The target is the E3 SUMO-protein ligase RanBP2.

Target sequence: MSAEARIEALNKMMAAHPDDPRPRFGLALEYEKAERWEDAAQTLRDYLARADDEGNAWGRLGVALRHLGRHEEAADAYRRGIEAATRHGHPTMAGEFEDILDDF

Starting minibinder sequence: MTERERFADIAERAWEAVVPLYDRLRRELGGPLTEEAKEEIRREAPRALERPVREIGPIDEEVDEVIEAVLDDLEGDKR

Folding the sequences together gives this model.
Amino acid sequence: MSAEARIEALNKMMAAHPDDPRPRFGLALEYEKAERWEDAAQTLRDYLARADDEGNAWGRLGVALRHLGRHEEAADAYRRGIEAATRHGHPTMAGEFEDILDDF
Amino acid sequence: MTERERFADIAERAWEAVVPLYDRLRRELGGPLTEEAKEEIRREAPRALERPVREIGPIDEEVDEVIEAVLDDLEGDKR
């Protein structure tokens, strides 16, 4: 299935079900694969406004923002990822984000 | 209709068929789906899609592929 077909379908699902965050996560992954970092970052922010993320989407937002050169925003995303991962019992993920922040 | 538009239509309909089944099974199990629950979705979701009776080619393989992609998307935020 082509990336364009998945993006089109996911946009239709977002329009049909605006309160379900899950199509947004899928859409962000497609934008990441296409290296469309601005689209990925915006979609991840929209997802995070609607979902209780366990840290994964925060980490992905950090990656997208780093590709865009927006390093202070990326650091904030990783810090929020640490908070979410810690709250949800994911210490390995939180440690990975801490390691990334040490290189900022 | 282009191949891209055809896959997008199949994916949209697959999403609409899978989500209610997925959410119901998640509620019933109180946790992650078992492989048996996923097999129920694989079996039931195609029945909610209109199936071309006279279409020649591997349409069932495309539907199955799309259903797997939707399941991955629904579980993808836990990766």

All structures and binding outcomes described here were computed rather than measured.

## Asp23 to Gln

The predicted grip of the Asp23 to Gln variant was far looser than that of the starting design. Asp23, on binder helix 1, had formed a salt bridge with target Arg22. Glutamine is polar but uncharged, so losing that attraction was the likely cause, although the variant could not be placed reliably on the target. The starting design remained the running best.

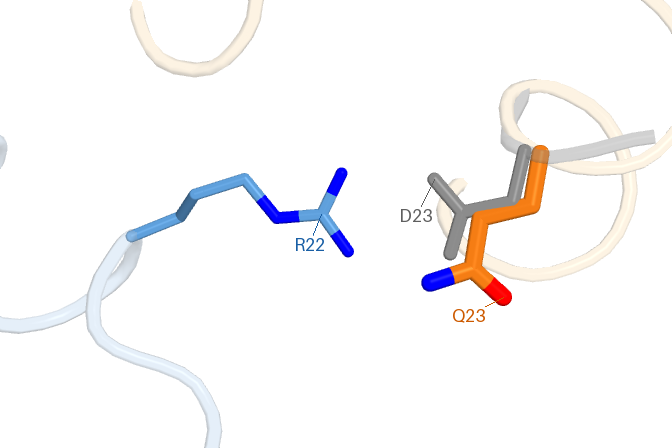
Asp23 to Gln overlaid on the earlier pose beside target Arg22, with the old side chain gray, the new one orange and target residues blue. Dashes in these pictures mark polar contacts in a single prediction; the description keeps to bonds found in a majority of the models.

## Asp23 to Tyr

Following Asp23 to Tyr, the complex showed severely impaired predicted binding, and the substitution was dropped. Again no dependable binding arrangement emerged. Neither an amide nor an aromatic ring could stand in for aspartate, suggesting that the negative charge facing target Arg22 was what mattered.

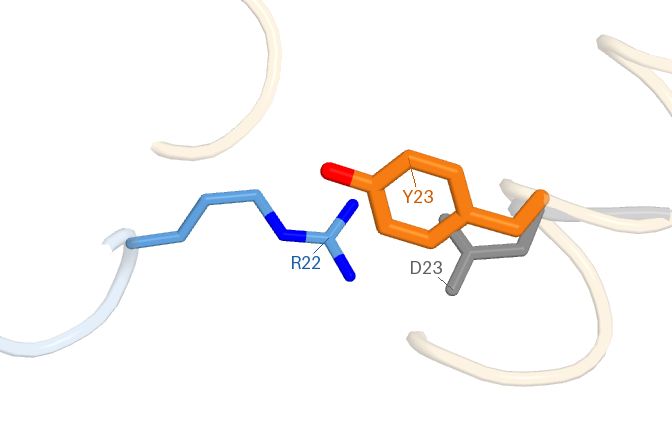
Asp23 to Tyr overlaid on the earlier pose, with target Arg22.

## Asp73 to Asn

Asp73 to Asn left the binder predicted to stick about as before, so it was not kept. On binder helix 3, the salt bridge to target Arg6 disappeared, and asparagine only grazed target Leu10, Arg22, Pro23, Phe25 and Gly26. Some helix 1 contacts shifted, and binder Gly76 lost its backbone hydrogen bond to target Asn56. Unlike the charge at position 23, this one seemed dispensable.

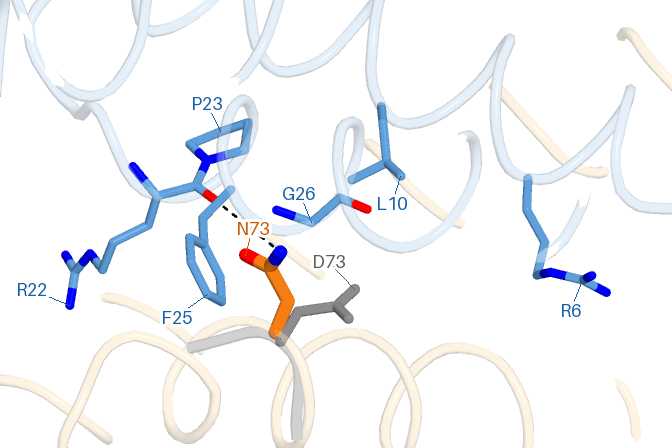
Asp73 to Asn among target Arg6, Leu10, Arg22, Pro23, Phe25 and Gly26.

## Val19 to Leu

With Val19 to Leu, the modelled binder appeared to bind far less tightly. Val19, on helix 1, had only brushed target Asp20 and Arg22, which hardly accounted for so large a loss. The longer leucine may have crowded this spot, but the variant's placement was too uncertain to tell. Valine stayed.

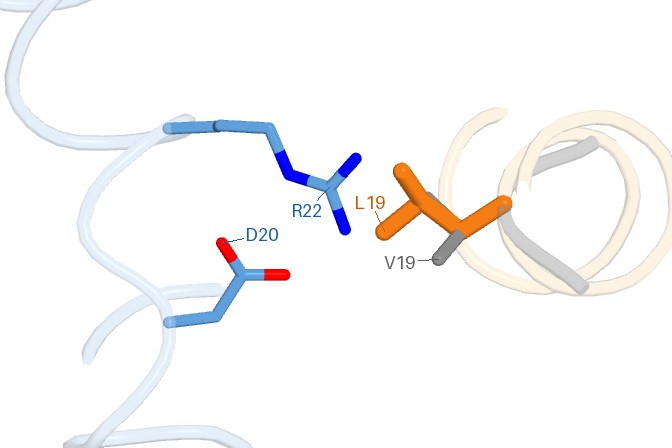
Val19 to Leu overlaid on the earlier pose, near target Asp20 and Arg22.

## Leu74 to Glu

The Leu74 to Glu variant had a looser computed grip and was set aside. Leu74, on binder helix 3, had rested against target Arg22. An acid might seem a natural partner for arginine, yet no trustworthy complex resulted. Arginine also offers a hydrocarbon stem and a flat face for packing, and this position probably favored a nonpolar contact.

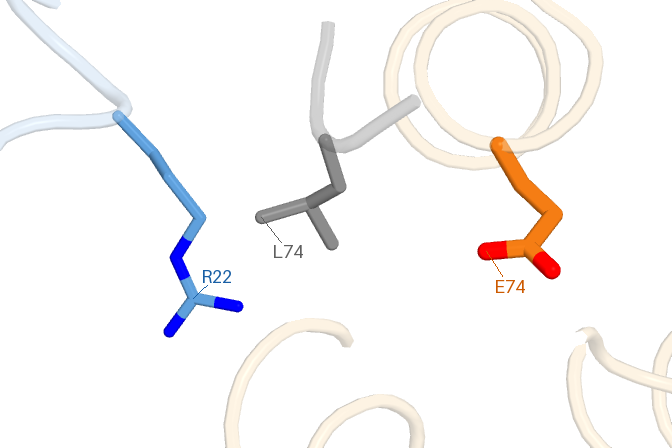
Leu74 to Glu overlaid on the earlier pose, with target Arg22.

## Arg4 to Tyr

Following Arg4 to Tyr, predicted binding fell sharply, and arginine was retained. Near the start of binder helix 1, Arg4 had lain against target Glu4 and Ala5 and formed a salt bridge with target Glu8. Tyrosine removed the charge and put a rigid ring in place of a flexible chain. Without a reliable structure for the variant, those effects could not be separated.

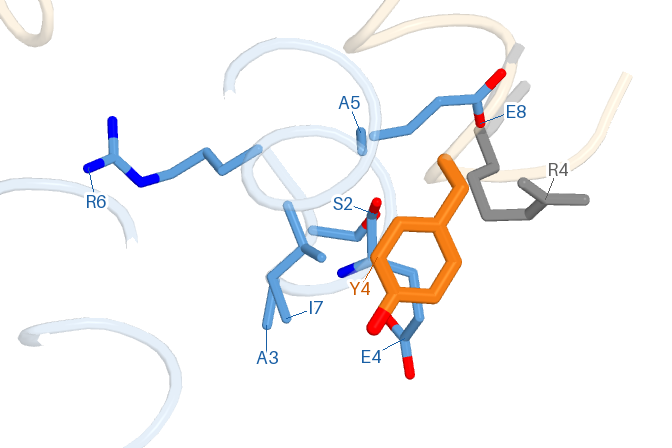
Arg4 to Tyr overlaid on the earlier pose, along target Ser2 through Glu8.

## Tyr22 to Arg

Put simply, Tyr22 to Arg was predicted to make the binder stick much less tightly. Binder Tyr22, on helix 1, had made only glancing contact with target Arg22, and the variant had no well-defined position on the target. Repulsion between the arginines was one possible cause, and lost support for the binder's own fold was another. The starting design was still the running best.

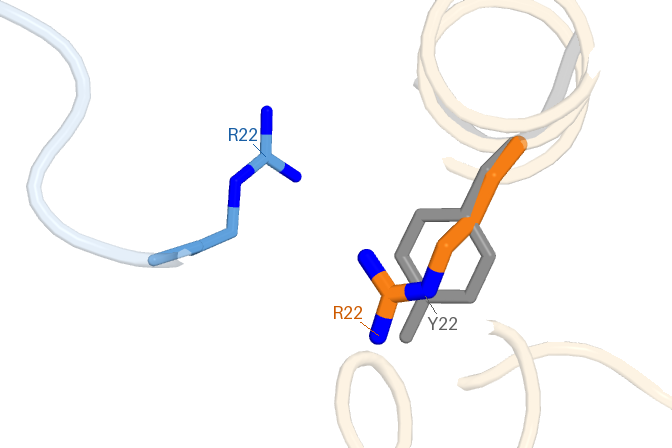
Binder Tyr22 to Arg overlaid on the earlier pose, beside target Arg22.

## Asp73 to Ile

With Asp73 to Ile, the modelled binder appeared to bind more tightly, and this variant became the running best. Isoleucine gave up the salt bridge to target Arg6 and settled against target Gly26. Having no side chain, a glycine leaves room on a helix surface that a branched hydrophobic residue can fill.

Since asparagine had removed the same charge without benefit, the gain probably came from nonpolar packing. Binder helix 1 also exchanged some contacts, with Phe7 reaching target Ala5, and Ala8 moving from target Ala5 and Glu8 to Ala9.

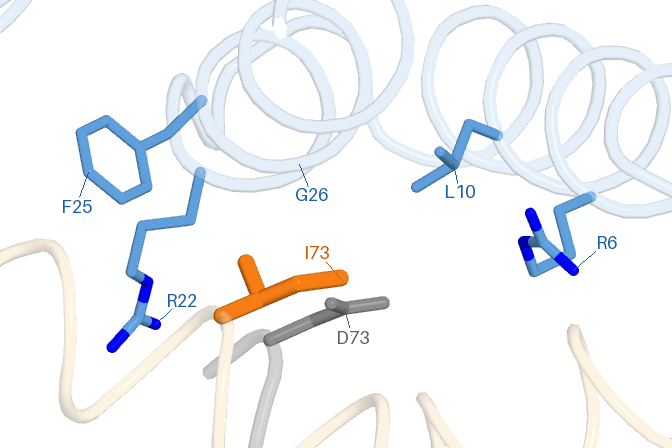
Asp73 to Ile among target Arg6, Leu10, Arg22, Phe25 and Gly26.

## Glu16 to Tyr

The predicted grip of the Glu16 to Tyr variant loosened, so glutamate stayed. In the running best, this helix 1 residue lay against target His17 and hydrogen-bonded to it. Tyrosine can also form hydrogen bonds, but its hydroxyl sits beyond a bulky ring and presumably could not reproduce that geometry. The new contacts were too uncertain to interpret.

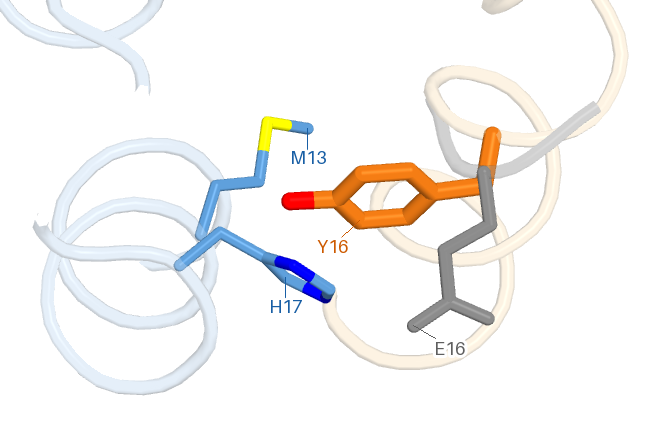
Glu16 to Tyr with target Met13 and His17.

## Arg4 to Glu

Following Arg4 to Glu, the complex showed essentially unchanged predicted binding, and the running best kept arginine. The binder lost its salt bridge to target Glu8 and placed a negative charge near target Glu4, so the contacts did not explain this tolerance. The earlier loss with tyrosine may therefore have reflected the ring more than the missing charge, although that variant lacked Ile73.

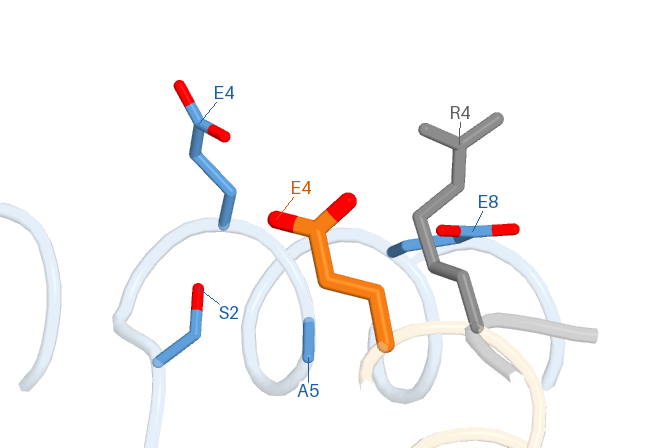
Binder Arg4 to Glu near target Ser2, Glu4, Ala5 and Glu8.

## Gly76 to Phe

Gly76 to Phe gave a binder expected to stick about as well as the running best. Near the end of helix 3, glycine's backbone hydrogen bond to target Asn56 gave way to packing of the new ring against target Phe25 and Leu29. The hydrophobic gain may simply have offset the polar loss. The substitution was not carried forward.

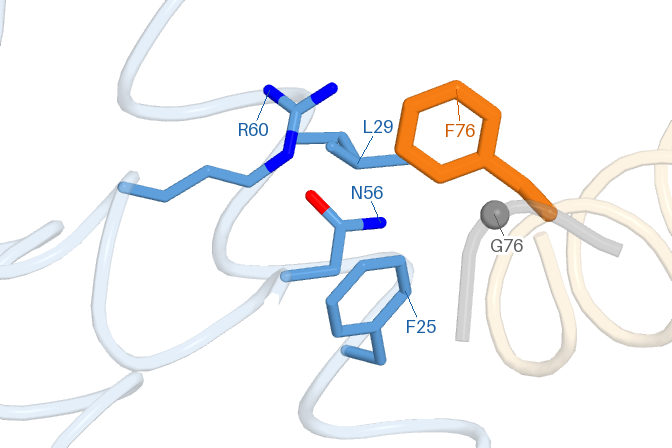
Gly76 to Phe with target Phe25, Leu29, Asn56 and Arg60.

## Glu12 to Leu

With Glu12 to Leu, the binder was predicted to bind far more tightly. On binder helix 1, Glu12 had leaned on target Lys12 and formed a salt bridge with it. Leucine kept the packing against that lysine and extended it to target Met13 and Ala16. Together with the lysine's stem, these residues make a hydrophobic patch, and covering it was apparently worth much more than the charge pair. Leu12 joined Ile73 in the running best.

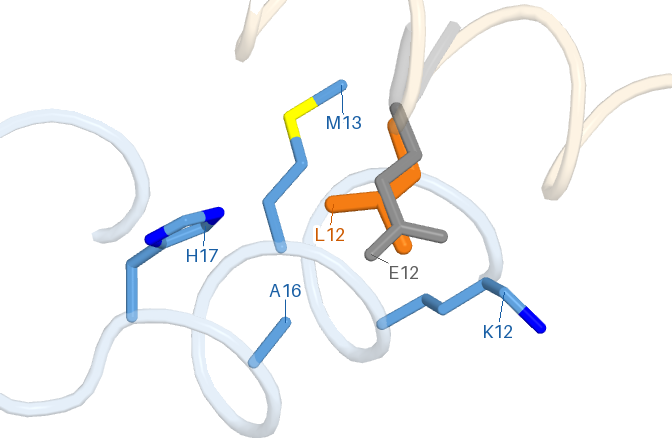
Binder Glu12 to Leu with target Lys12, Met13, Ala16 and His17.

## Lys78 to Ser

The computed grip of the Lys78 to Ser variant neither tightened nor loosened appreciably. At the end of binder helix 3, both side chains only skimmed target Glu54, so there was probably little to lose. Binder Asp77 picked up packing against target Tyr47 without evident benefit, and lysine was retained.

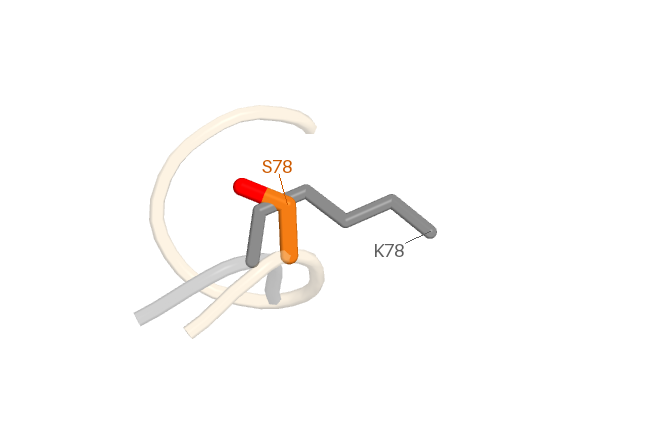
Lys78 to Ser, with no target residue near enough to be drawn.

## Trp15 to Lys

Following Trp15 to Lys, the complex showed greatly impaired predicted binding, and the running best stood. From binder helix 1, the broad indole ring had spanned target Met13, Arg22 and Pro23. The variant could not be positioned with confidence, but a slender lysine would be unlikely to cover that surface and could bring positive charge close to the arginine.

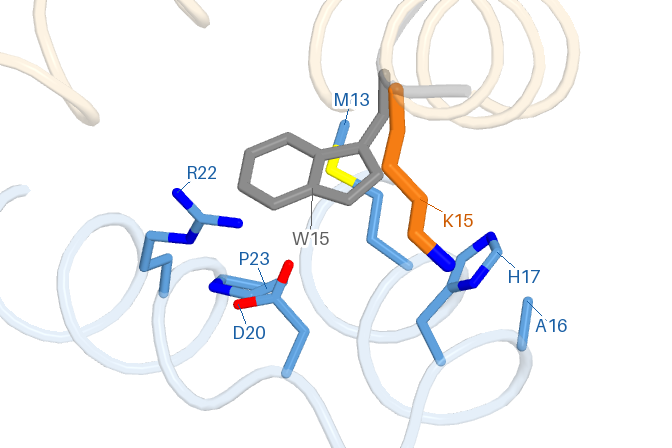
Trp15 to Lys overlaid on the earlier pose, with target Met13, Ala16, His17, Asp20, Arg22 and Pro23.

## Leu74 to Phe

Put simply, Leu74 to Phe made the modelled binder stick less tightly, so leucine stayed. Phenylalanine still lay against target Arg22, and binder Asp77 gained contact with target Tyr47, leaving no obvious explanation in the contacts. Since glutamate had also fared worse, the position seemed to favor leucine's size and shape as well as its nonpolar character.

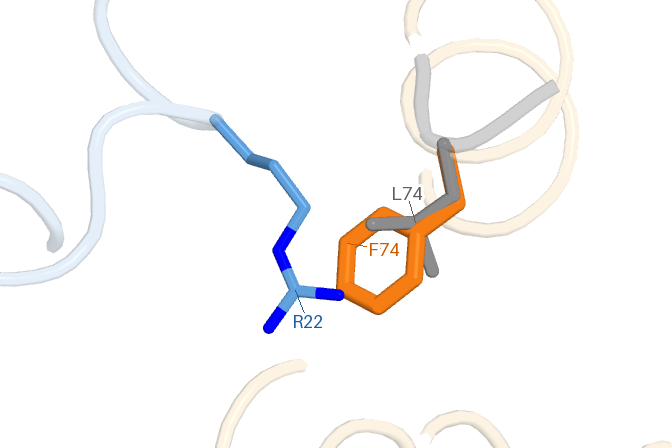
Leu74 to Phe beside target Arg22.

## Leu12 to Val

With Leu12 to Val, the binder appeared to bind less tightly in the prediction. Valine still touched target Lys12 and Met13 but no longer reached Ala16, and a new contact between binder Trp15 and target His17 did not compensate. Shorter reach was the likely cause, perhaps compounded by valine's lower helix propensity. Leucine was kept.

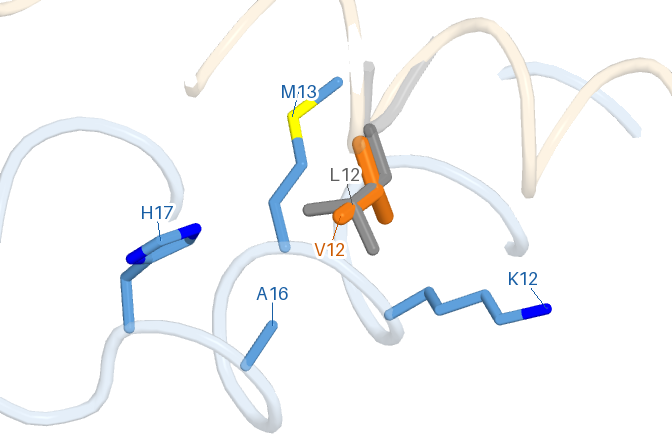
Binder Leu12 to Val with target Lys12, Met13, Ala16 and His17.

## Asp77 to Ala

The predicted grip of the Asp77 to Ala variant tightened, and Ala77 joined Leu12 and Ile73 in the running best. On binder helix 3, aspartate had touched target Arg22 and hydrogen-bonded to target Tyr47. Alanine kept the arginine contact, added packing against target Phe25 and made a backbone hydrogen bond to Tyr47.

Binder Arg79 also gained backbone-to-backbone hydrogen bonds with target Gly55 and Asn56. The small, helix-friendly side chain may have let the binder's tail sit more snugly against the target.

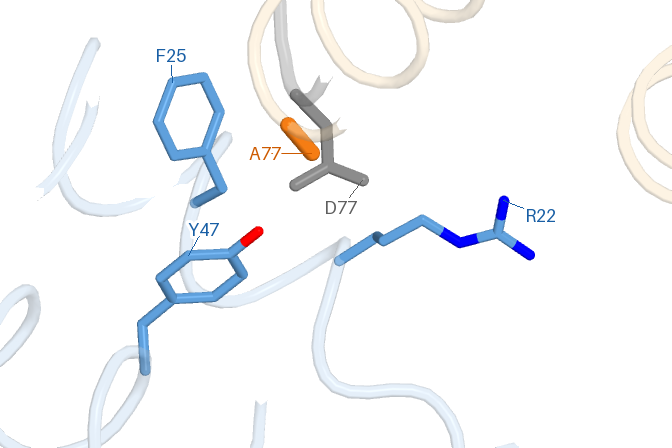
Asp77 to Ala with target Arg22, Phe25 and Tyr47.

## Trp15 to Asn

Following Trp15 to Asn, the complex showed impaired predicted binding, and tryptophan was retained. Asparagine kept contact with target Met13 but lost Arg22 and Pro23. Elsewhere, binder Arg4 and Ala8 gained packing against target Glu8, while binder Glu3 left target Met1. Together with the lysine variant, this suggested that a polar side chain could not replace the ring's broad coverage.

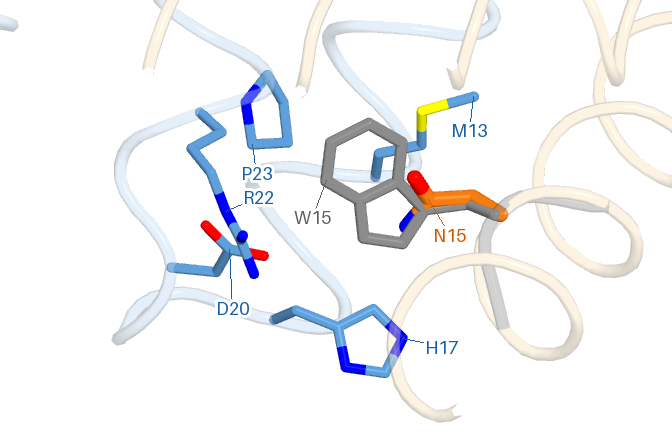
Trp15 to Asn with target Met13, His17, Asp20, Arg22 and Pro23.

## What the predictions favor

The best design overall combined Glu12 to Leu, Asp73 to Ile and Asp77 to Ala. Its interface was modelled with confidence, and its predicted binding was far better than that of the start.

Final sequence: MTERERFADIALRAWEAVVPLYDRLRRELGGPLTEEAKEEIRREAPRALERPVREIGPIDEEVDEVIEAVLDILEGAKR

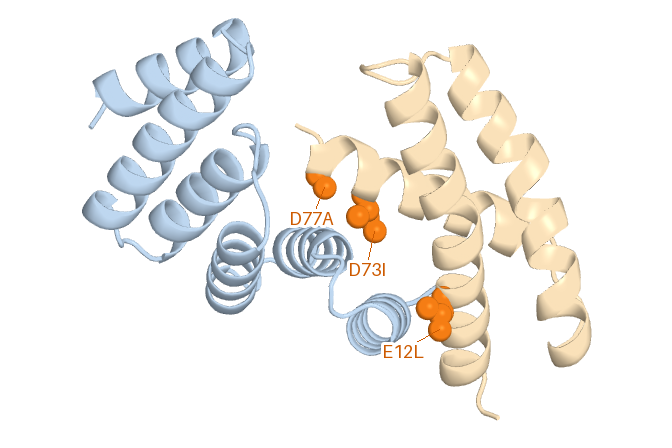
The whole final complex, with the target pale blue, the binder pale orange and the side chains that differ from the start as orange spheres.

On binder helix 1, the predictions favor a hydrophobic center with polar partners alongside. Leu12 has the reach to cover target Lys12, Met13 and Ala16, while Trp15 spreads across target Met13, Arg22 and Pro23. Acids are preferred at position 16, facing target His17, and especially at position 23, facing target Arg22. Binder Val19 and Tyr22 are best retained despite their light contacts, although each was tested against only one alternative.

On binder helix 3, they favor nonpolar side chains of suitable size: Ile73 against target Gly26, Leu74 against target Arg22, and a small Ala77 against target Arg22 and Phe25, with the tail's backbone bonding to the target around Gly55 and Asn56. The binder has some latitude elsewhere, tolerating glutamate at position 4, phenylalanine at 76 and serine at 78.

The predictions argue against shortening binder Leu12, replacing Trp15 with a polar residue, neutralizing Asp23 or bringing positive charge toward target Arg22. They also disfavor tyrosine at binder positions 4 and 16, leucine at 19, and either an acid or an aromatic ring at 74.